The target is a helix-turn-helix domain-containing protein from Nostocales, possibly a single domain of it.

Target sequence: MKLNSLGYSARPTLDNYSCQEIAQVLQLNFSTVTRWVKRGWLKATRRSARHYQIRRWHLKQFFENPPQSIKKRIAALDTEAINYLLGRKA

Starting nanobody, numbered sequentially along the chain: QVQLQESGGGLVQPGGSLRLSCAASGSTISGYGLGWYRQDPGKGRELVALITSEGSTIYAGSVKGRFTISRDNAKNTVYLEMSSLKPEDTAVYYCNAIGYNSSGGKYSFWGQGTQVTVSS

Folding the sequences together gives this model.
Amino acid sequence: MKLNSLGYSARPTLDNYSCQEIAQVLQLNFSTVTRWVKRGWLKATRRSARHYQIRRWHLKQFFENPPQSIKKRIAALDTEAINYLLGRKA
Amino acid sequence: QVQLQESGGGLVQPGGSLRLSCAASGSTISGYGLGWYRQDPGKGRELVALITSEGSTIYAGSVKGRFTISRDNAKNTVYLEMSSLKPEDTAVYYCNAIGYNSSGGKYSFWGQGTQVTVSS
């Protein structure tokens, strides 16, 4: 991590998402996304009782290597929405 | 229960600007995530911009810096201000509202669409 320019280089920051933002973009139930986090499949930092912060990097690893039990469900998600979340162009 | 009606589309020259509006009726939009999607013939809808119920905004990379989404809960309306328009922005633009029940289940509503054509 690089520090800011006031004496240090600024850390390159990956985009961070809430579970609600992910659910809204993917058009999913909020409970589906929170379940991914609670089962440890989608790594997140807990910011409060009901708010998680999910780094884009961890979301990428989740979509590229989903648990076997949900692989078909992940494959059926809107590819354009996934590309948006991961910073990809279609 | 929520009905959405888009307006403000039309024909515009490259480099031009448009403001799309989406008026909601049947329920207040406070508490909903609101978004704009666009669709080319024969393709699925792609996200253009989203404003969450908490006010966070998300933009597709292709429109970031050129488009601005906003909401006016008092007017029950969401807007998309589009500037520096390109021919690639030509599409039918759809408004979307998404909410969640207390169990975290989704419900969502779509408008009928408004055509935006960017052509010289």
């Amino acid at each position: 991590m690089k520090l800011n320019s006031l004496g240090y280089s600024a850390r390159p920051t990956l985009d961070n998402y809430s579970c609600q933002e992910i659910a809204q973009v993917l058009q999913l139930n909020f409970s589906t996304v929170t379940r991914w986090v609670k089962r440890g499949w989608l790594k997140a930092t807990r910011r409060s009782a009901r708010h998680y912060q999910i780094r884009r990097w961890h979301l990428k690893q989740f979509f590229e290597n989903p648990p076997q039990s949900i692989k078909k469900r992940i494959a059926a998600l809107d590819t354009e929405a996934i590309n948006y979340l991961l910073g990809r162009k279609a | 229960q929520v009905q959405l009606q888009e307006s403000g589309g039309g024909l515009v020259q490259p480099g031009g600007s448009l403001r799309l509006s989406c008026a909601a009726s049947g329920s207040t939009i406070s508490g909903y995530g609101l978004g704009w999607y666009r669709q080319d013939p024969g393709k699925g809808r792609e996200l253009v911009a989203l404003i969450t119920s908490e006010g966070s905004t998300i933009y597709a990379g292709s429109v970031k810096g050129r488009f601005t989404i906003s909401r006016d809960n008092a007017k029950n309306t969401v807007y998309l201000e589009m500037s520096s328009l390109k021919p690639e922005d030509t599409a039918v633009y759809y408004c979307n509202a998404i909410g969640y029940n207390s169990s975290g289940g989704k419900y969502s509503f779509w408008g009928q669409g408004t055509q935006v054509t960017v052509s010289s």

All structures and binding effects described here are computed, and none comes from an experiment.

## Step 1: Position 98

Mutating isoleucine 98 to aspartate in the nanobody's CDR3 gives a large predicted loss against the starting design, the first baseline. Ile98 rests against the target's Gln24 and Gln27, whereas the variant cannot be placed reliably on the target. A carboxylate is costly to remove from water and is probably a poor substitute for this nonpolar contact.

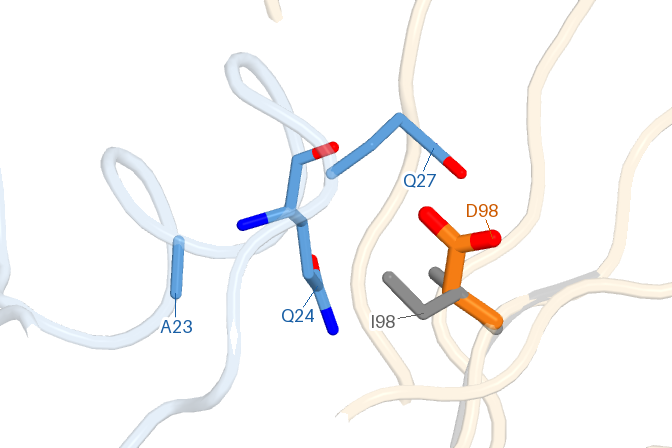
Isoleucine 98 to aspartate near target Ala23, Gln24 and Gln27, with the old side chain gray, the new one orange and target residues blue. Throughout, dashed lines are the polar contacts of just the one model drawn; the text follows the consensus of the predictions, so the two can differ.

## Step 2: Positions 96, 100 and 105

Changing asparagine 96 to serine, tyrosine 100 to isoleucine and glycine 105 to arginine, all in CDR3, is predicted to impair binding severely. In the baseline, Asn96 hydrogen-bonds to the target's Gln27, and Gly105 only grazes its Asn29. Tyr100 lies against target Ala23, Gln24, Asn29 and Phe30 and hydrogen-bonds to the backbone of Ala23, Gln24 and Leu28.

No dependable binding mode emerges. Isoleucine has neither tyrosine's ring nor its hydroxyl, making that mutation a plausible cause, though it is not isolated.

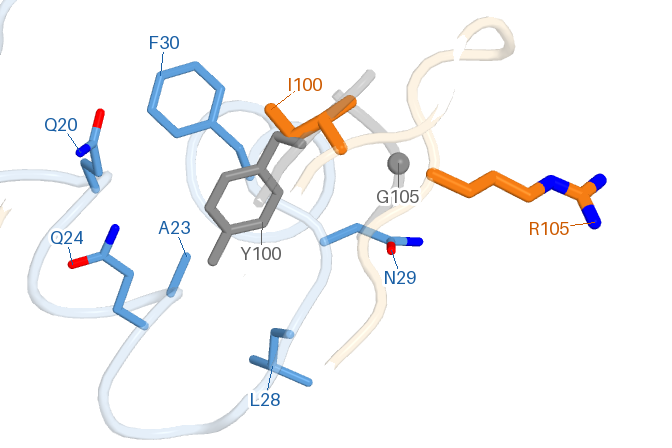
Tyrosine 100 to isoleucine and glycine 105 to arginine, with target Ala23, Gln24, Leu28, Asn29 and Phe30.

## Step 3: Positions 53, 58 and 106

Predicted binding is reduced by serine 53 to isoleucine and isoleucine 58 to glycine in CDR2, combined with lysine 106 to tyrosine in CDR3. Ser53 hydrogen-bonds to the target's Gln20, and Ile58 leans on its Glu21 and Tyr84. Lys106 lies along target Gln27 and Leu28, bonding to the Gln27 backbone and, through its own backbone, to Asn29.

The variant's placement is uncertain. Losing a hydroxyl, a nonpolar side chain or a flexible amine could each contribute.

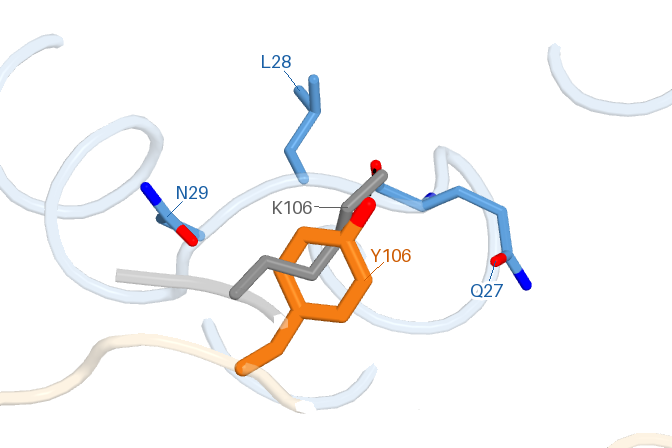
Lysine 106 to tyrosine beside target Gln27, Leu28 and Asn29.

## Step 4: Positions 98 and 104

With isoleucine 98 to proline and glycine 104 to leucine, the nanobody underperforms heavily in silico. Besides replacing the side chain that meets target Gln24 and Gln27, this alters CDR3 where Gly104 makes main-chain hydrogen bonds with the target's Phe30 and Ser31. No reliable complex is found. Both mutations restrict backbone geometry, so either might distort the loop.

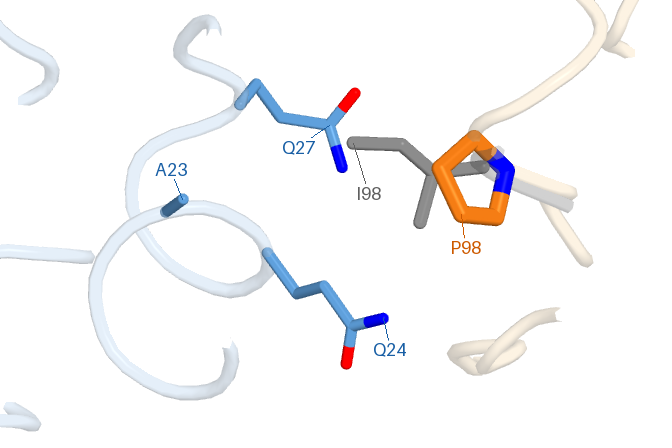
Isoleucine 98 to proline, with target Ala23, Gln24 and Gln27.

## Step 5: Positions 58, 105 and 106

Isoleucine 58 to phenylalanine, glycine 105 to glutamate and lysine 106 to arginine together give a predicted gain, and the variant becomes the baseline. Where Ile58 met the target's Glu21 and Tyr84, Phe58 covers Glu80, Ala81 and Tyr84, a helical patch that plausibly suits a broad ring. Glu105, like the glycine, only brushes target Asn29. Arg106 keeps the contact with Gln27 and the backbone bond to Asn29, but drops lysine's Leu28 contact and its bond to the Gln27 backbone.

The nanobody also shifts. The backbones of its Gly31 and Gly61 gain hydrogen bonds to target Gln20 and Glu80, respectively. Its Tyr59 and Asn96 lose their bonds to target Tyr84 and Gln27, and Ile98 eases away from Gln24. No single mutation can be credited.

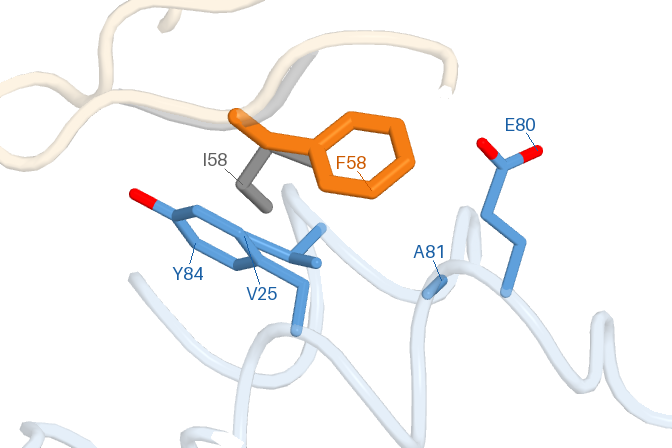
Isoleucine 58 to phenylalanine among target Val25, Glu80, Ala81 and Tyr84.

## Step 6: Position 33

The CDR1 mutation glycine 33 to glutamine underperforms the baseline in silico. Gly33 hardly reaches the target's Gln24, while Gln33 hydrogen-bonds to its Glu21 and Tyr84, but with the nanobody docked differently. The long side chain may not fit the previous arrangement, and new hydrogen bonds need not repay a rearranged interface.

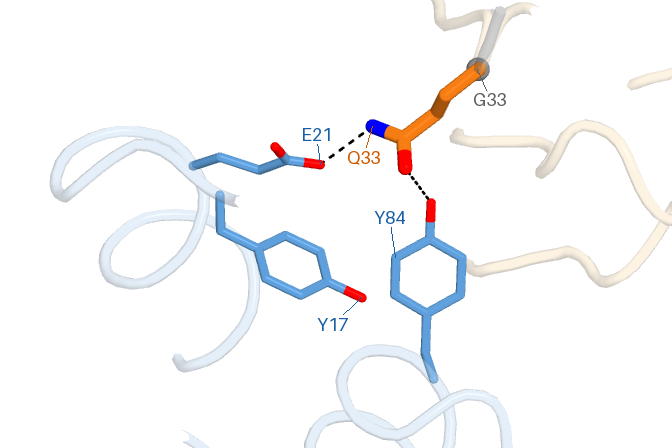
Glycine 33 to glutamine, with target Tyr17, Glu21 and Tyr84.

## Step 7: Position 56

A large predicted loss follows serine 56 to glutamate in CDR2. Ser56 hydrogen-bonds to the target's Glu21, and the variant has no well-defined position on the target. Glutamate replaces a small hydrogen-bond donor with a negative charge facing another carboxylate, so repulsion is a likely explanation.

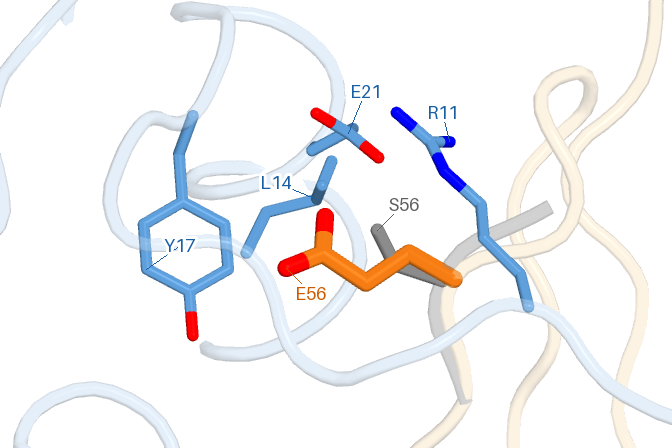
Serine 56 to glutamate near target Arg11, Leu14, Tyr17 and Glu21.

## Step 8: Positions 53, 58 and 105

Predicted binding is sharply reduced by serine 53 to valine, phenylalanine 58 to asparagine and glutamate 105 to glutamine. The complex can no longer be modelled with confidence. Valine cannot reproduce the side-chain bond from Ser53 to the target's Gln20, and asparagine offers little of the surface that Phe58 presents to target Glu80, Ala81 and Tyr84. These seem likelier causes than the change at Glu105, which scarcely meets the target.

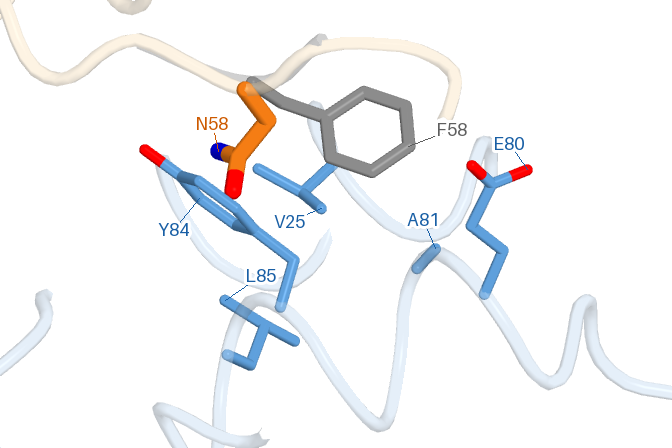
Phenylalanine 58 to asparagine, with target Glu80, Ala81, Tyr84 and Leu85.

## Step 9: Positions 32, 98 and 100

Combining tyrosine 32 to asparagine in CDR1 with isoleucine 98 to lysine and tyrosine 100 to arginine is predicted to impair binding greatly. Tyr32 and Ile98 only skim the target's Gln24, but Tyr100 nestles among its Gln20, Ala23, Gln24, Asn29 and Phe30 while bonding to its backbone. No convincing pose is obtained. Arginine can donate hydrogen bonds but may fit poorly in the ring's place, and the charge at position 98 could add to the cost.

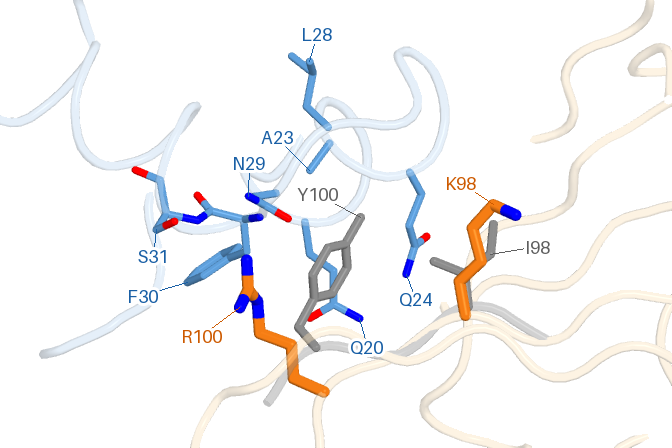
Tyrosine 100 to arginine and isoleucine 98 to lysine, with target Gln20, Ala23, Gln24, Asn29 and Phe30.

## Step 10: Position 50

Leucine 50 to tryptophan, in CDR2, underperforms by a wide margin in silico. Leu50 sits against the target's Gln24 and Val25, whereas the tryptophan variant finds no trustworthy placement. Both residues are hydrophobic, which suggests a problem of size or shape.

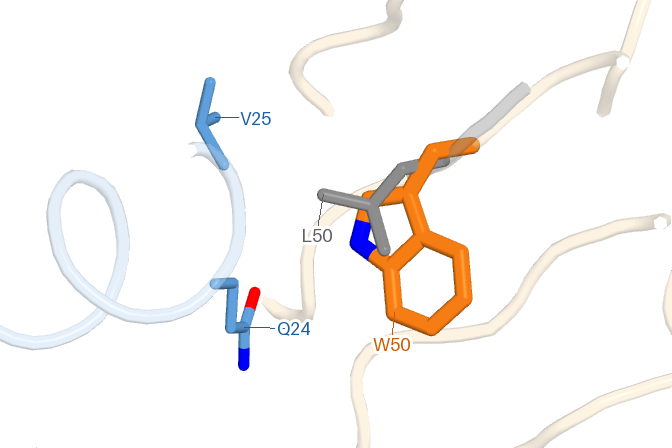
Leucine 50 to tryptophan beside target Gln24 and Val25.

## Step 11: Position 104, threonine

On its own, glycine 104 to threonine brings a large predicted loss. Gly104 pairs its backbone with that of the target's Phe30 and Ser31, and with threonine the binding mode becomes unclear. A branched side chain may obstruct this close approach or disfavor the conformation it needs.

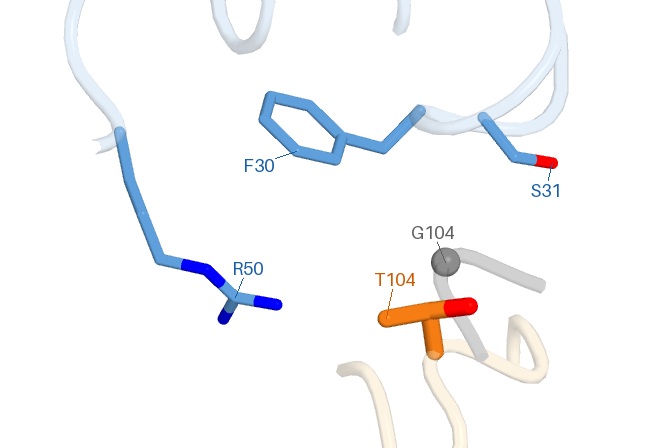
Glycine 104 to threonine near target Phe30, Ser31 and Arg50.

## Step 12: Position 104, aspartate

Glycine 104 to aspartate is predicted to impair binding markedly. Again no credible complex replaces the one with backbone bonds to target Phe30 and Ser31. Since leucine, threonine and aspartate differ so much in chemistry, the likely advantage of glycine is having no side chain.

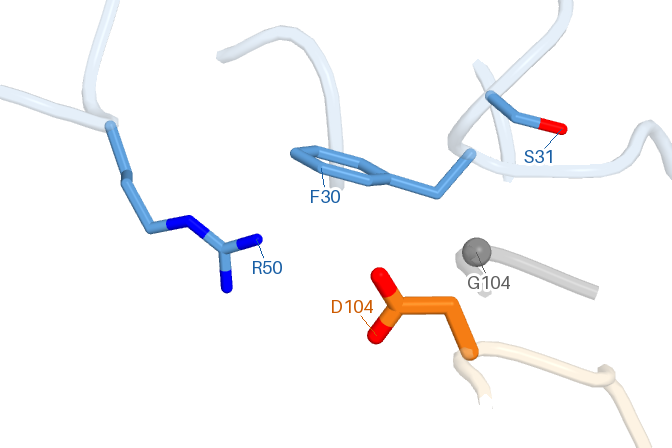
Glycine 104 to aspartate near target Phe30, Ser31 and Arg50.

## Step 13: Positions 50 and 58

When leucine 50 to threonine accompanies phenylalanine 58 to serine, predicted binding is greatly reduced. Leu50 contacts the target's Gln24 and Val25, and Phe58 its Glu80, Ala81 and Tyr84. The variant cannot be docked with any certainty. Smaller, polar side chains probably leave these surfaces poorly covered, though their effects cannot be separated.

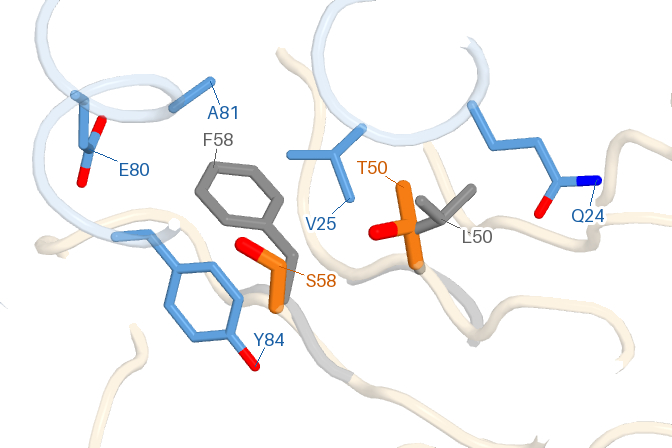
Leucine 50 to threonine and phenylalanine 58 to serine, with target Gln24, Val25, Glu80, Ala81 and Tyr84.

## Step 14: Positions 33 and 57

The variant with glycine 33 to alanine and threonine 57 to proline outperforms the baseline in silico and replaces it. Ala33 settles against the target's Gln24, which glycine hardly reached. In CDR2, Pro57 preserves threonine's backbone hydrogen bond to target Tyr84. Elsewhere, the nanobody's Gly104 gains a backbone bond to target Ser31, while Gly31 loses its bond to Gln20 and Leu50 its contacts with Gln24 and Val25.

A methyl group may fill a gap too small for glutamine, and proline may steady CDR2, but neither is tested alone.

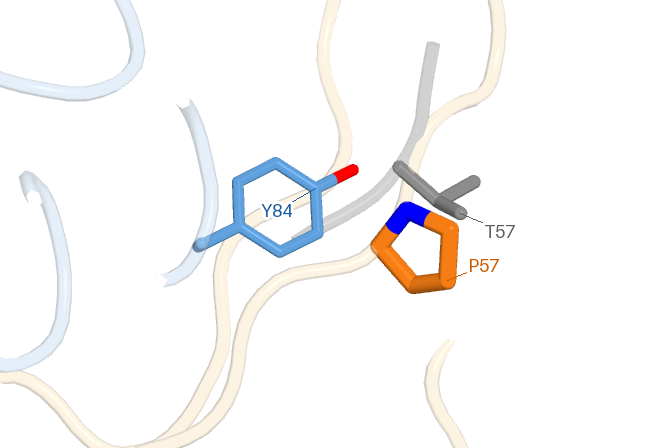
Threonine 57 to proline beside target Tyr84.

## Step 15: Positions 32 and 105

Tyrosine 32 to alanine together with glutamate 105 to serine produces a large predicted loss. Position 32 has no consistent target contact before or after, and position 105 gives up only a glancing one with target Asn29. Yet the nanobody binds in a different pose. Direct contacts do not explain this, though altered loop shapes might.

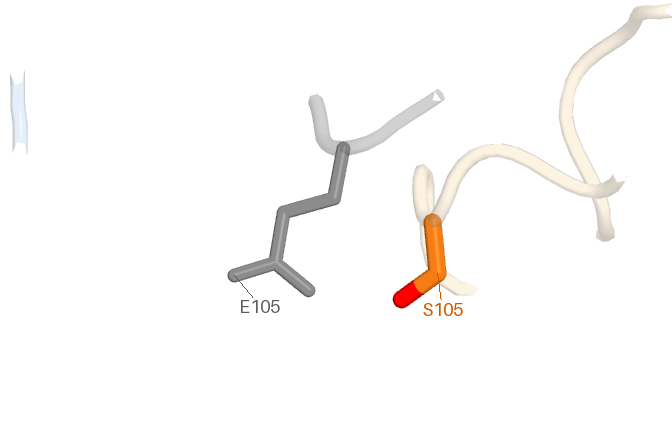
Glutamate 105 to serine, with no target residue close enough to be drawn.

## Step 16: Positions 32 and 58

Predicted binding is reduced with tyrosine 32 to asparagine and phenylalanine 58 to glycine. Asn32 comes just within reach of the target's Gln24, while Gly58 retains only a faint contact with Tyr84 from the patch that phenylalanine covered. The nanobody shifts, and its Gly61 loses the backbone bond to target Glu80. Its Glu54 gains a salt bridge and Ser56 a hydrogen bond, both with target Arg11, but these apparently do not compensate.

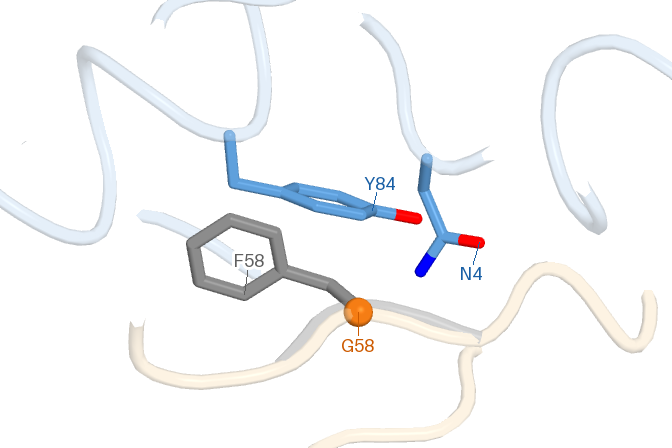
Phenylalanine 58 to glycine, with target Asn4 and Tyr84.

## Step 17: Position 98

Isoleucine 98 to valine is predicted to improve binding and is carried forward. By now Ile98 has no consistent contact with the target, and Val98 has none either, so contacts do not account for the gain. Valine stays nonpolar and branched, unlike the aspartate, proline and lysine tried here, and its smaller size may suit the base of CDR3.

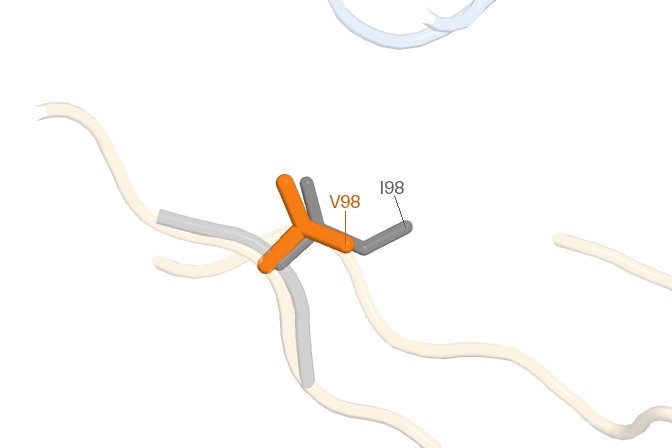
Isoleucine 98 to valine, with no target residue near enough to be shown.

## What the predictions favor

The best design carries Ala33, Pro57, Phe58, Val98, Glu105 and Arg106. It far outperforms the starting nanobody in silico, with moderate confidence in the modelled interface.

Final sequence: QVQLQESGGGLVQPGGSLRLSCAASGSTISGYALGWYRQDPGKGRELVALITSEGSPFYAGSVKGRFTISRDNAKNTVYLEMSSLKPEDTAVYYCNAVGYNSSGERYSFWGQGTQVTVSS

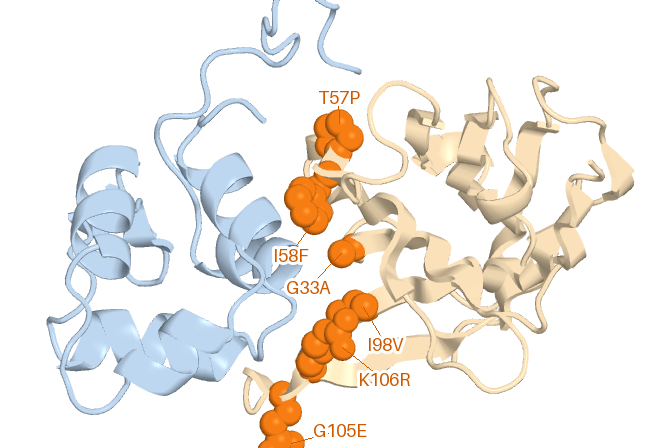
The final complex, with the target pale blue, the nanobody pale orange and side chains that differ from the start as orange spheres.

In CDR3, the predictions favor tyrosine at 100, which both packs and hydrogen-bonds along the target from Ala23 to Phe30, and glycine at 104 for backbone pairing with target Phe30 and Ser31. Arg106 lies against target Gln27 and Asn29, and framework Tyr37 hydrogen-bonds to Gln27.

At the target's Gln20, Glu21 and Gln24, they favor small side chains: the hydroxyls of Ser53 and Ser56 for hydrogen bonds, and Ala33 and Thr52 for packing. The target patch of Glu80, Ala81 and Tyr84 appears to suit an aromatic ring at 58, flanked by backbone bonds from Pro57 and Gly61. Leu50, Val98 and Tyr32 seem worth keeping despite having no steady target contact in the final model.

The predictions argue against any side chain at 104, a negative charge at 56 or 98, glutamine at 33 and tryptophan at 50. Replacing Tyr100 or Ser53, or shrinking Phe58, also looks unfavorable, although that evidence comes only from combined mutations.